# Editing a nanobody against a bacterial nuclear transport factor 2 family protein

The starting design is a 118-residue nanobody that sits against a largely helical patch of its target, a bacterial protein of the nuclear transport factor 2 family. All structures and binding effects described here come from computational prediction, with no laboratory measurement behind them.

Target sequence: MNTAEGVLDLHRVAINDRDLEAYRATMHFPFTYQNYSGVALTIATAADVGSAAQLPWNIILRSDPKWRQTTFDTVEAVARSVSSAVFKVRFRRIDDGGRASGAYQAIWIATFRDGRWGIQFRHNLGLEEA

Starting nanobody: QVQLVESGGGLVQAGGSLRLSCAASGSTSGIYKMGWYRQAPGKERELVAAIFSIVSVTYYADSVKGRFTISRDNAKNTVYLQMNSLKPEDTAVYYCAARKTGERFDYWGQGTQVTVSS

Residues are numbered sequentially along each chain, without an antibody numbering scheme. The binder's CDR1 occupies the middle of the site: Y32 lies against the target's L10, V13 and D19, and K33 forms salt bridges with D19 and E21. The binder's framework residues Y37 and L47 also meet E21.

On one side, the binder's F52 and V55 in CDR2 cover a mostly nonpolar target surface that includes G6, V7, L10, A22 and A25. On the other, its R99, G102 and R104 in CDR3 gather around the target's D17. Each candidate is built on the best design so far, the reference, and compared with it.

## Y32F/I54A

The binder's Y32 hydrogen-bonds to the target's D19 while resting on L10 and V13, and its I54 only grazes M1 and G6. Modeled together, Y32F/I54A appears to impair binding severely.

The candidate has no reliable predicted placement, so there are no new contacts to inspect. Losing the tyrosine hydroxyl is a plausible cause, but the smaller side chain at 54 could contribute too. The reference stands.

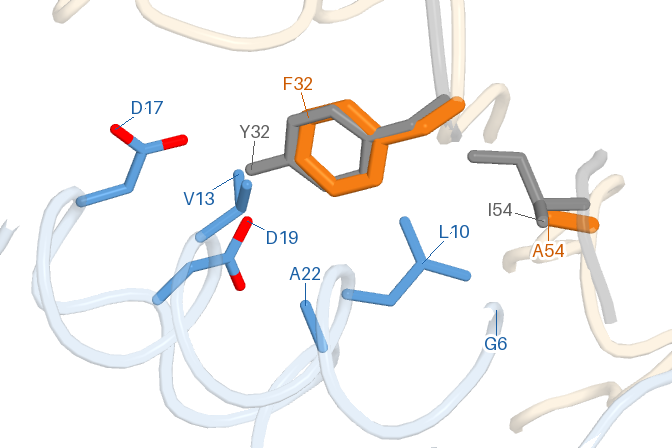
Y32F/I54A near the target's L10, V13 and D19, with old side chains in gray, new ones in orange and target residues in blue. Each close-up shows one of several predicted models, with close polar atoms joined by dashes; a bond that most other predictions lack is treated as absent in the text.

## K33R

In CDR1, the binder's K33 pairs with both D19 and E21 of the target. The predicted effect of K33R on binding is about neutral.

Arginine keeps the salt bridge to D19 but merely leans on E21, which also loses its hydrogen bond from the binder's Y37. Preserving the positive charge beside D19 seems to be enough. The edit is not adopted here.

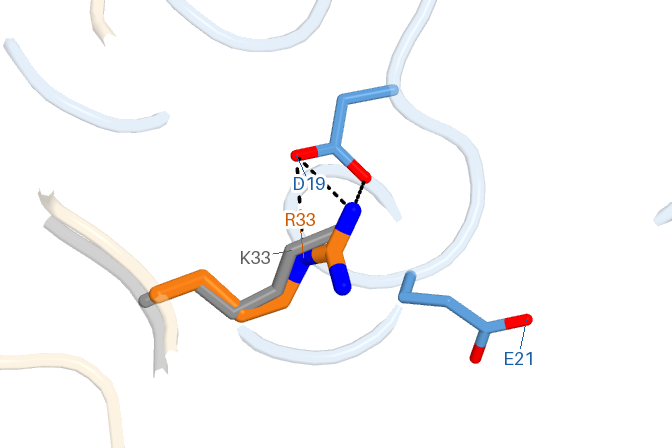
K33R beside the target's D19 and E21.

## V57I

The binder's V57, in CDR2, just reaches the target's A25. Introduced into this binder, V57I greatly improves predicted binding.

Isoleucine settles against A25 and R116, and the binder's I54 gains a backbone-to-backbone hydrogen bond with the target's M1. The extra carbon probably fills space that valine leaves open, helping to seat the loop. This candidate becomes the reference.

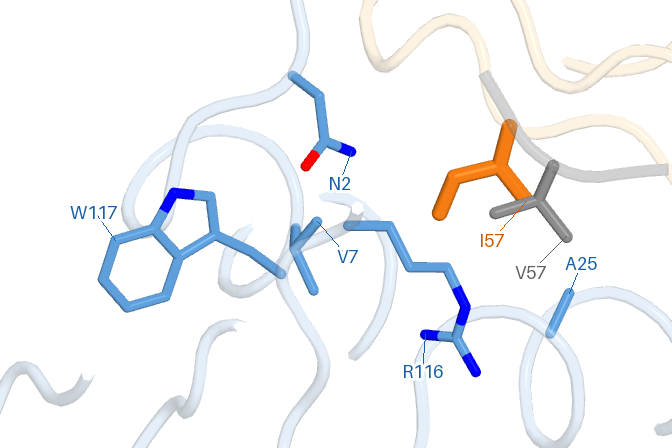
V57I with the target's A25, R116 and W117.

## Y32S

The binder's Y32 spans the target's nonpolar L10 and V13 and its acidic D19. If it becomes serine, the complex is expected to form far less readily.

No dependable pose emerges, and this time the change at 32 is the only edit. Serine has a hydroxyl, but it presumably cannot cover the helix or reach D19 as tyrosine does. The edit is dropped.

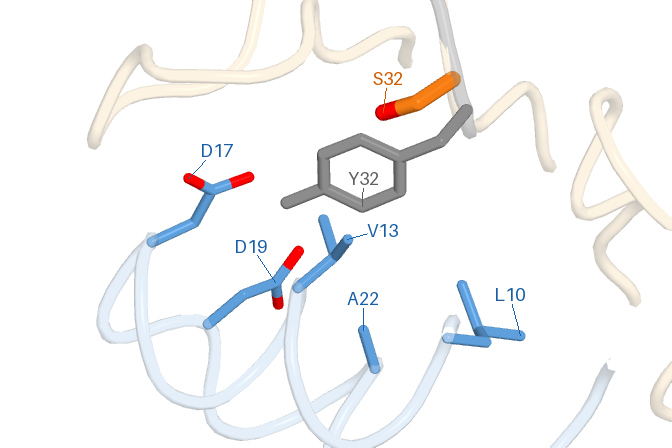
Y32S among the target's L10, V13, D17, D19 and A22.

## R104D

The binder's R104 hydrogen-bonds to the backbone of the target's N16 and R68 and lies along D17, R18 and R68, close to the like charges of those arginines. For R104D, the computed consequence is a clear loss in binding.

Aspartate makes only glancing contact with D17. In CDR2, I54 loses its bond to M1 and I57 its contact with A25. Reversing the charge might seem attractive, but the short side chain likely gives up too much surface and puts an acid near D17. The reference is unchanged.

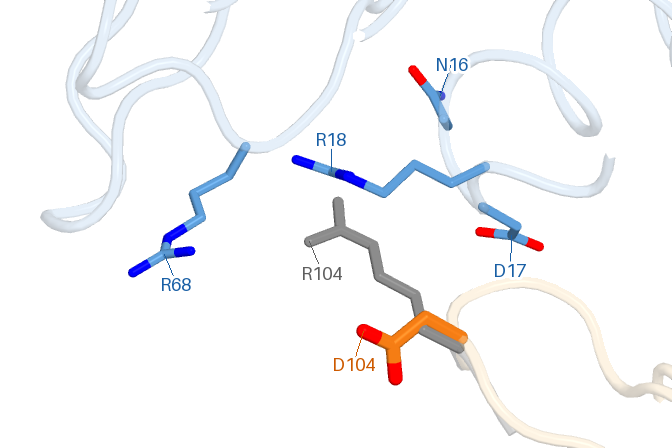
R104D near the target's N16, D17, R18 and R68.

## V55P

In the reference, the binder's V55 touches the target's G6 and V7 and makes a backbone hydrogen bond to N2. When V55P is applied, the modeled association strengthens.

Proline itself makes no lasting contact. Instead, its neighbor I54 gives up the bond to M1 and nestles against N2, G6 and V7. Proline restricts the backbone, and may favor a loop shape that presents I54 to the helix. V55P joins V57I in the reference.

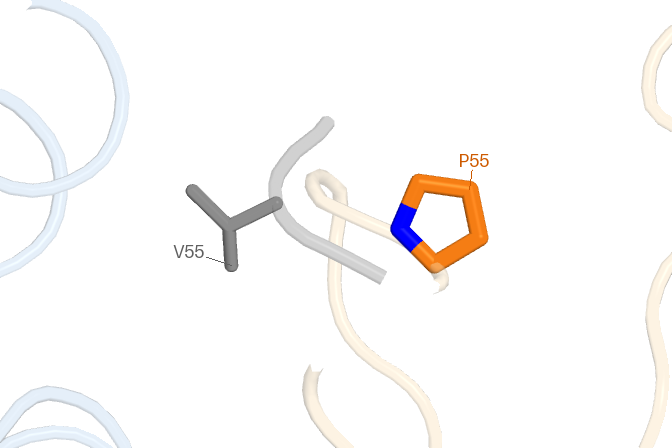
V55P, with the earlier binder superimposed on the new pose and no target residue close enough to draw.

## K33R/R104L

The binder's K33 still bridges to the target's D19 and E21, and its R104 still runs along D17, R18 and R68. Modeled as a pair, K33R/R104L appears to enhance binding.

R33 holds D19, L104 rests against D17 and R18, and the binder's Y32 gains a hydrogen bond to D17. The binder's Y37, F52 and T101 lose contacts with E21, L10 and V13, respectively. Leucine plausibly keeps useful bulk while removing charge repulsion. The earlier neutral result for K33R points toward R104L, although that was on a different background and leucine is never tried alone. Both edits are carried forward.

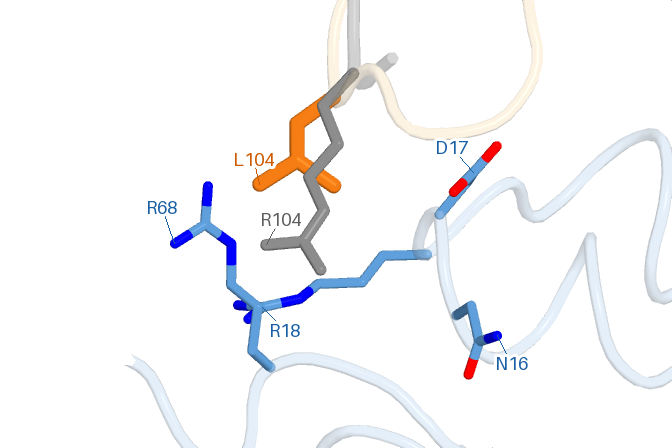
R104L near the target's N16, D17, R18 and R68.

## F52Y/S53A

The binder's F52 covers the target's E21, A22 and A25, while its S53 brushes L10. The predicted effect of F52Y/S53A is strongly detrimental.

Tyrosine meets L10, A22 and A25 and hydrogen-bonds to the backbone of E21, while A53 has no stable partner. The binder's P55 now touches G6, V7 and L10, but I54 leaves N2 and G6, and Y32 loses its bond to D17. The new contacts may come at the cost of a better loop arrangement, though neither edit can be singled out. Both are discarded.

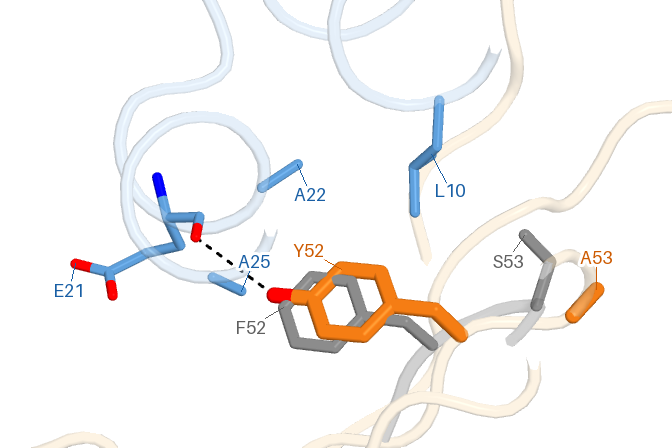
F52Y/S53A with the target's L10, E21, A22 and A25.

## Y32G/G102S

The binder's Y32 now contacts the target's L10, V13 and A22 and hydrogen-bonds to D17 and D19. Its G102 also bonds to D17, through the backbone. Introducing Y32G/G102S sharply impairs predicted binding.

The candidate cannot be placed with confidence. Given the result for Y32S, removing the ring could suffice to explain this, leaving the effect of G102S unknown. Neither edit is kept.

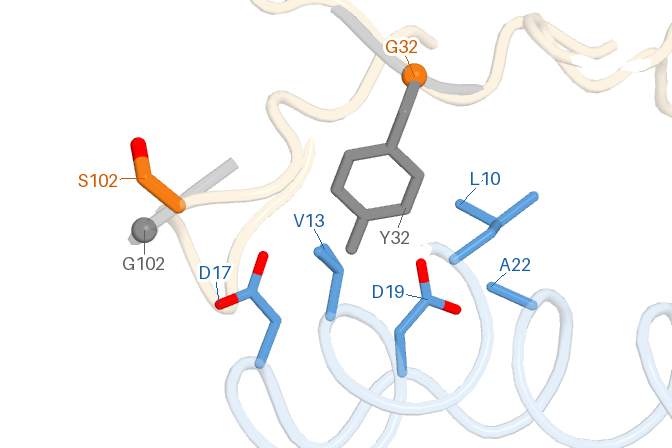
Y32G/G102S superimposed on the reference pose, near the target's V13, D17 and D19.

## F52H

The binder's F52 lies over the target's A22 and A25, beside E21. With histidine in its place, the complex is expected to form much less readily.

H52 touches L10 and A22 but lets go of E21 and A25, and the binder's I54 loses L10. A smaller, more polar ring is probably a poor match for this alanine-lined surface. Phenylalanine stays.

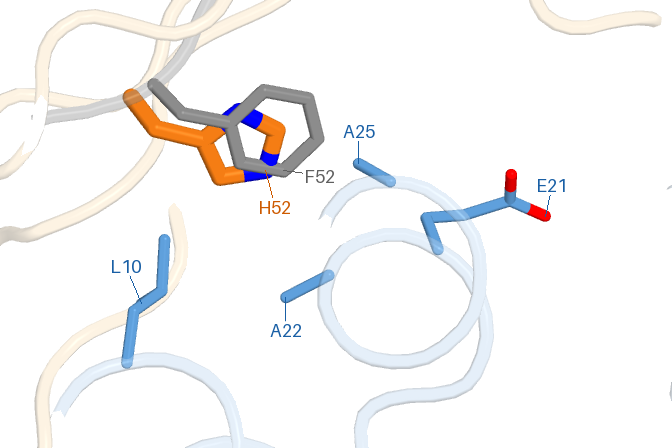
F52H with the target's L10, E21, A22 and A25.

## R33W

The binder's R33 forms a salt bridge with the target's D19. For R33W, the computed consequence is a large loss in binding.

The prediction yields no trustworthy pose. Tryptophan removes the charge and brings a rigid, bulky ring to an acidic spot, and either could be responsible. The reference keeps arginine.

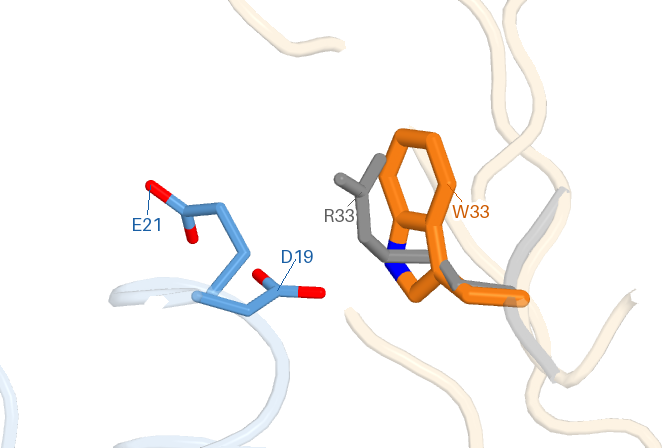
R33W superimposed on the reference pose, beside the target's D19 and E21.

## S56A

The binder's S56 sits at the rim, lightly touching the target's N2, G115 and R116. When S56A is applied, predicted binding persists essentially unchanged.

Alanine makes the same faint contacts, suggesting that the serine hydroxyl contributes little. The reference retains serine.

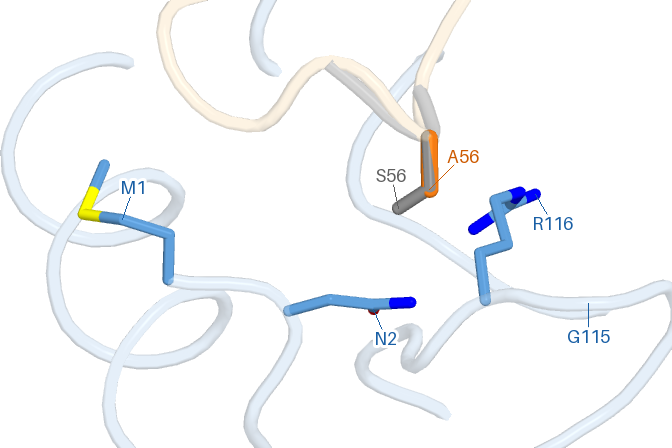
S56A near the target's M1, N2, G115 and R116.

## S56N/L104S

These edits lie on opposite sides of the site, with the binder's S56 near the target's N2 and G115 and its L104 against D17 and R18. Modeled together, S56N/L104S appears to impair binding greatly.

N56 contacts N2 and hydrogen-bonds to the backbone of G115, and the binder's F52 regains L10, but S104 scarcely reaches D17. The echo of R104D suggests that a short side chain at 104 is costly, although asparagine may share the blame. The pair is set aside.

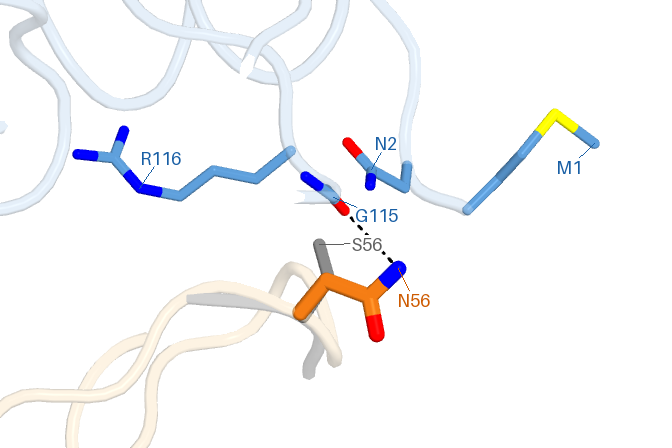
S56N near the target's M1, N2, G115 and R116.

## R33Q

The binder's R33 supplies the positive partner for the target's D19. The predicted effect of R33Q is heavily detrimental.

The pose becomes uncertain. Glutamine is flexible and can donate hydrogen bonds, so bulk alone is unlikely to explain the tryptophan result. With lysine and arginine both tolerated, positive charge is the simplest common requirement. R33 remains.

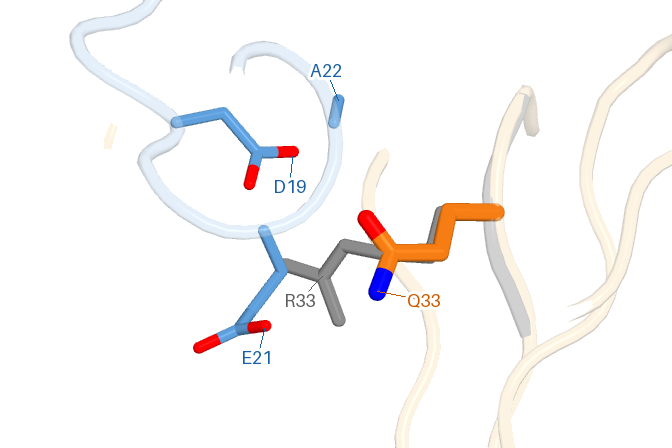
R33Q superimposed on the reference pose, near the target's D19, E21 and A22.

## E103K

The binder's E103, in CDR3, only skims the target's D17. Introducing E103K has no appreciable effect on predicted binding.

Lysine is just as peripheral and forms no salt bridge, which probably explains why the charge matters so little. The reference holds.

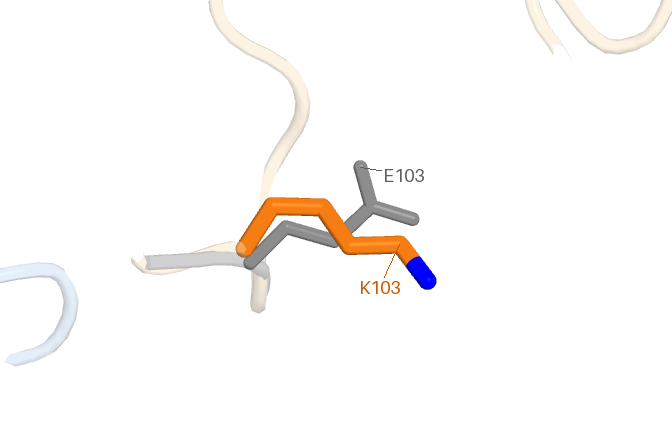
E103K, with no target residue close enough to draw.

## The resulting design and what the target favors

The best design carries K33R/V55P/V57I/R104L. Its modeled interface is confident, and its predicted binding is far better than that of the start.

Final nanobody: QVQLVESGGGLVQAGGSLRLSCAASGSTSGIYRMGWYRQAPGKERELVAAIFSIPSITYYADSVKGRFTISRDNAKNTVYLQMNSLKPEDTAVYYCAARKTGELFDYWGQGTQVTVSS

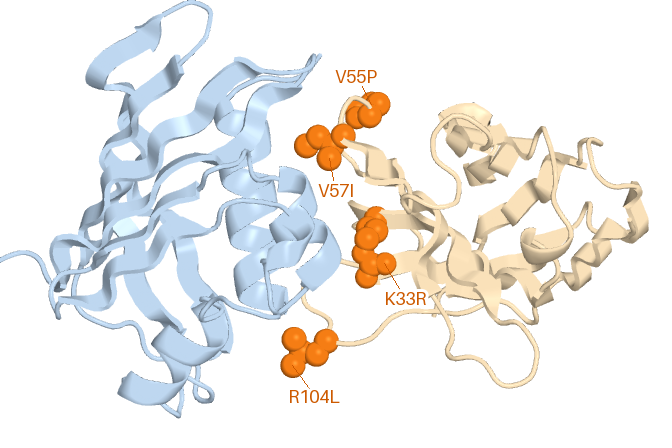
The whole final complex, with the target in pale blue, the binder in pale orange and side chains that differ from the start as orange spheres.

At the center, the predictions favor tyrosine at binder position 32, covering the target's L10, V13 and A22 while bonding to D17 and D19, and a positive side chain at 33 to pair with D19. In CDR2 they favor nonpolar residues: phenylalanine at 52 over A22 and A25, isoleucine at 57 beside A25, and proline at 55, which seems to position I54 against G6 and V7.

In CDR3, the binder's R99 and G102 keep their hydrogen bonds to the target's D17, and leucine appears to suit position 104, against D17 and R18. Alanine at 56 and lysine at 103 make little difference.

The predictions argue against replacing Y32, removing the charge at 33, putting a more polar ring at 52 or placing a short polar residue at 104, though some of that evidence comes from paired edits.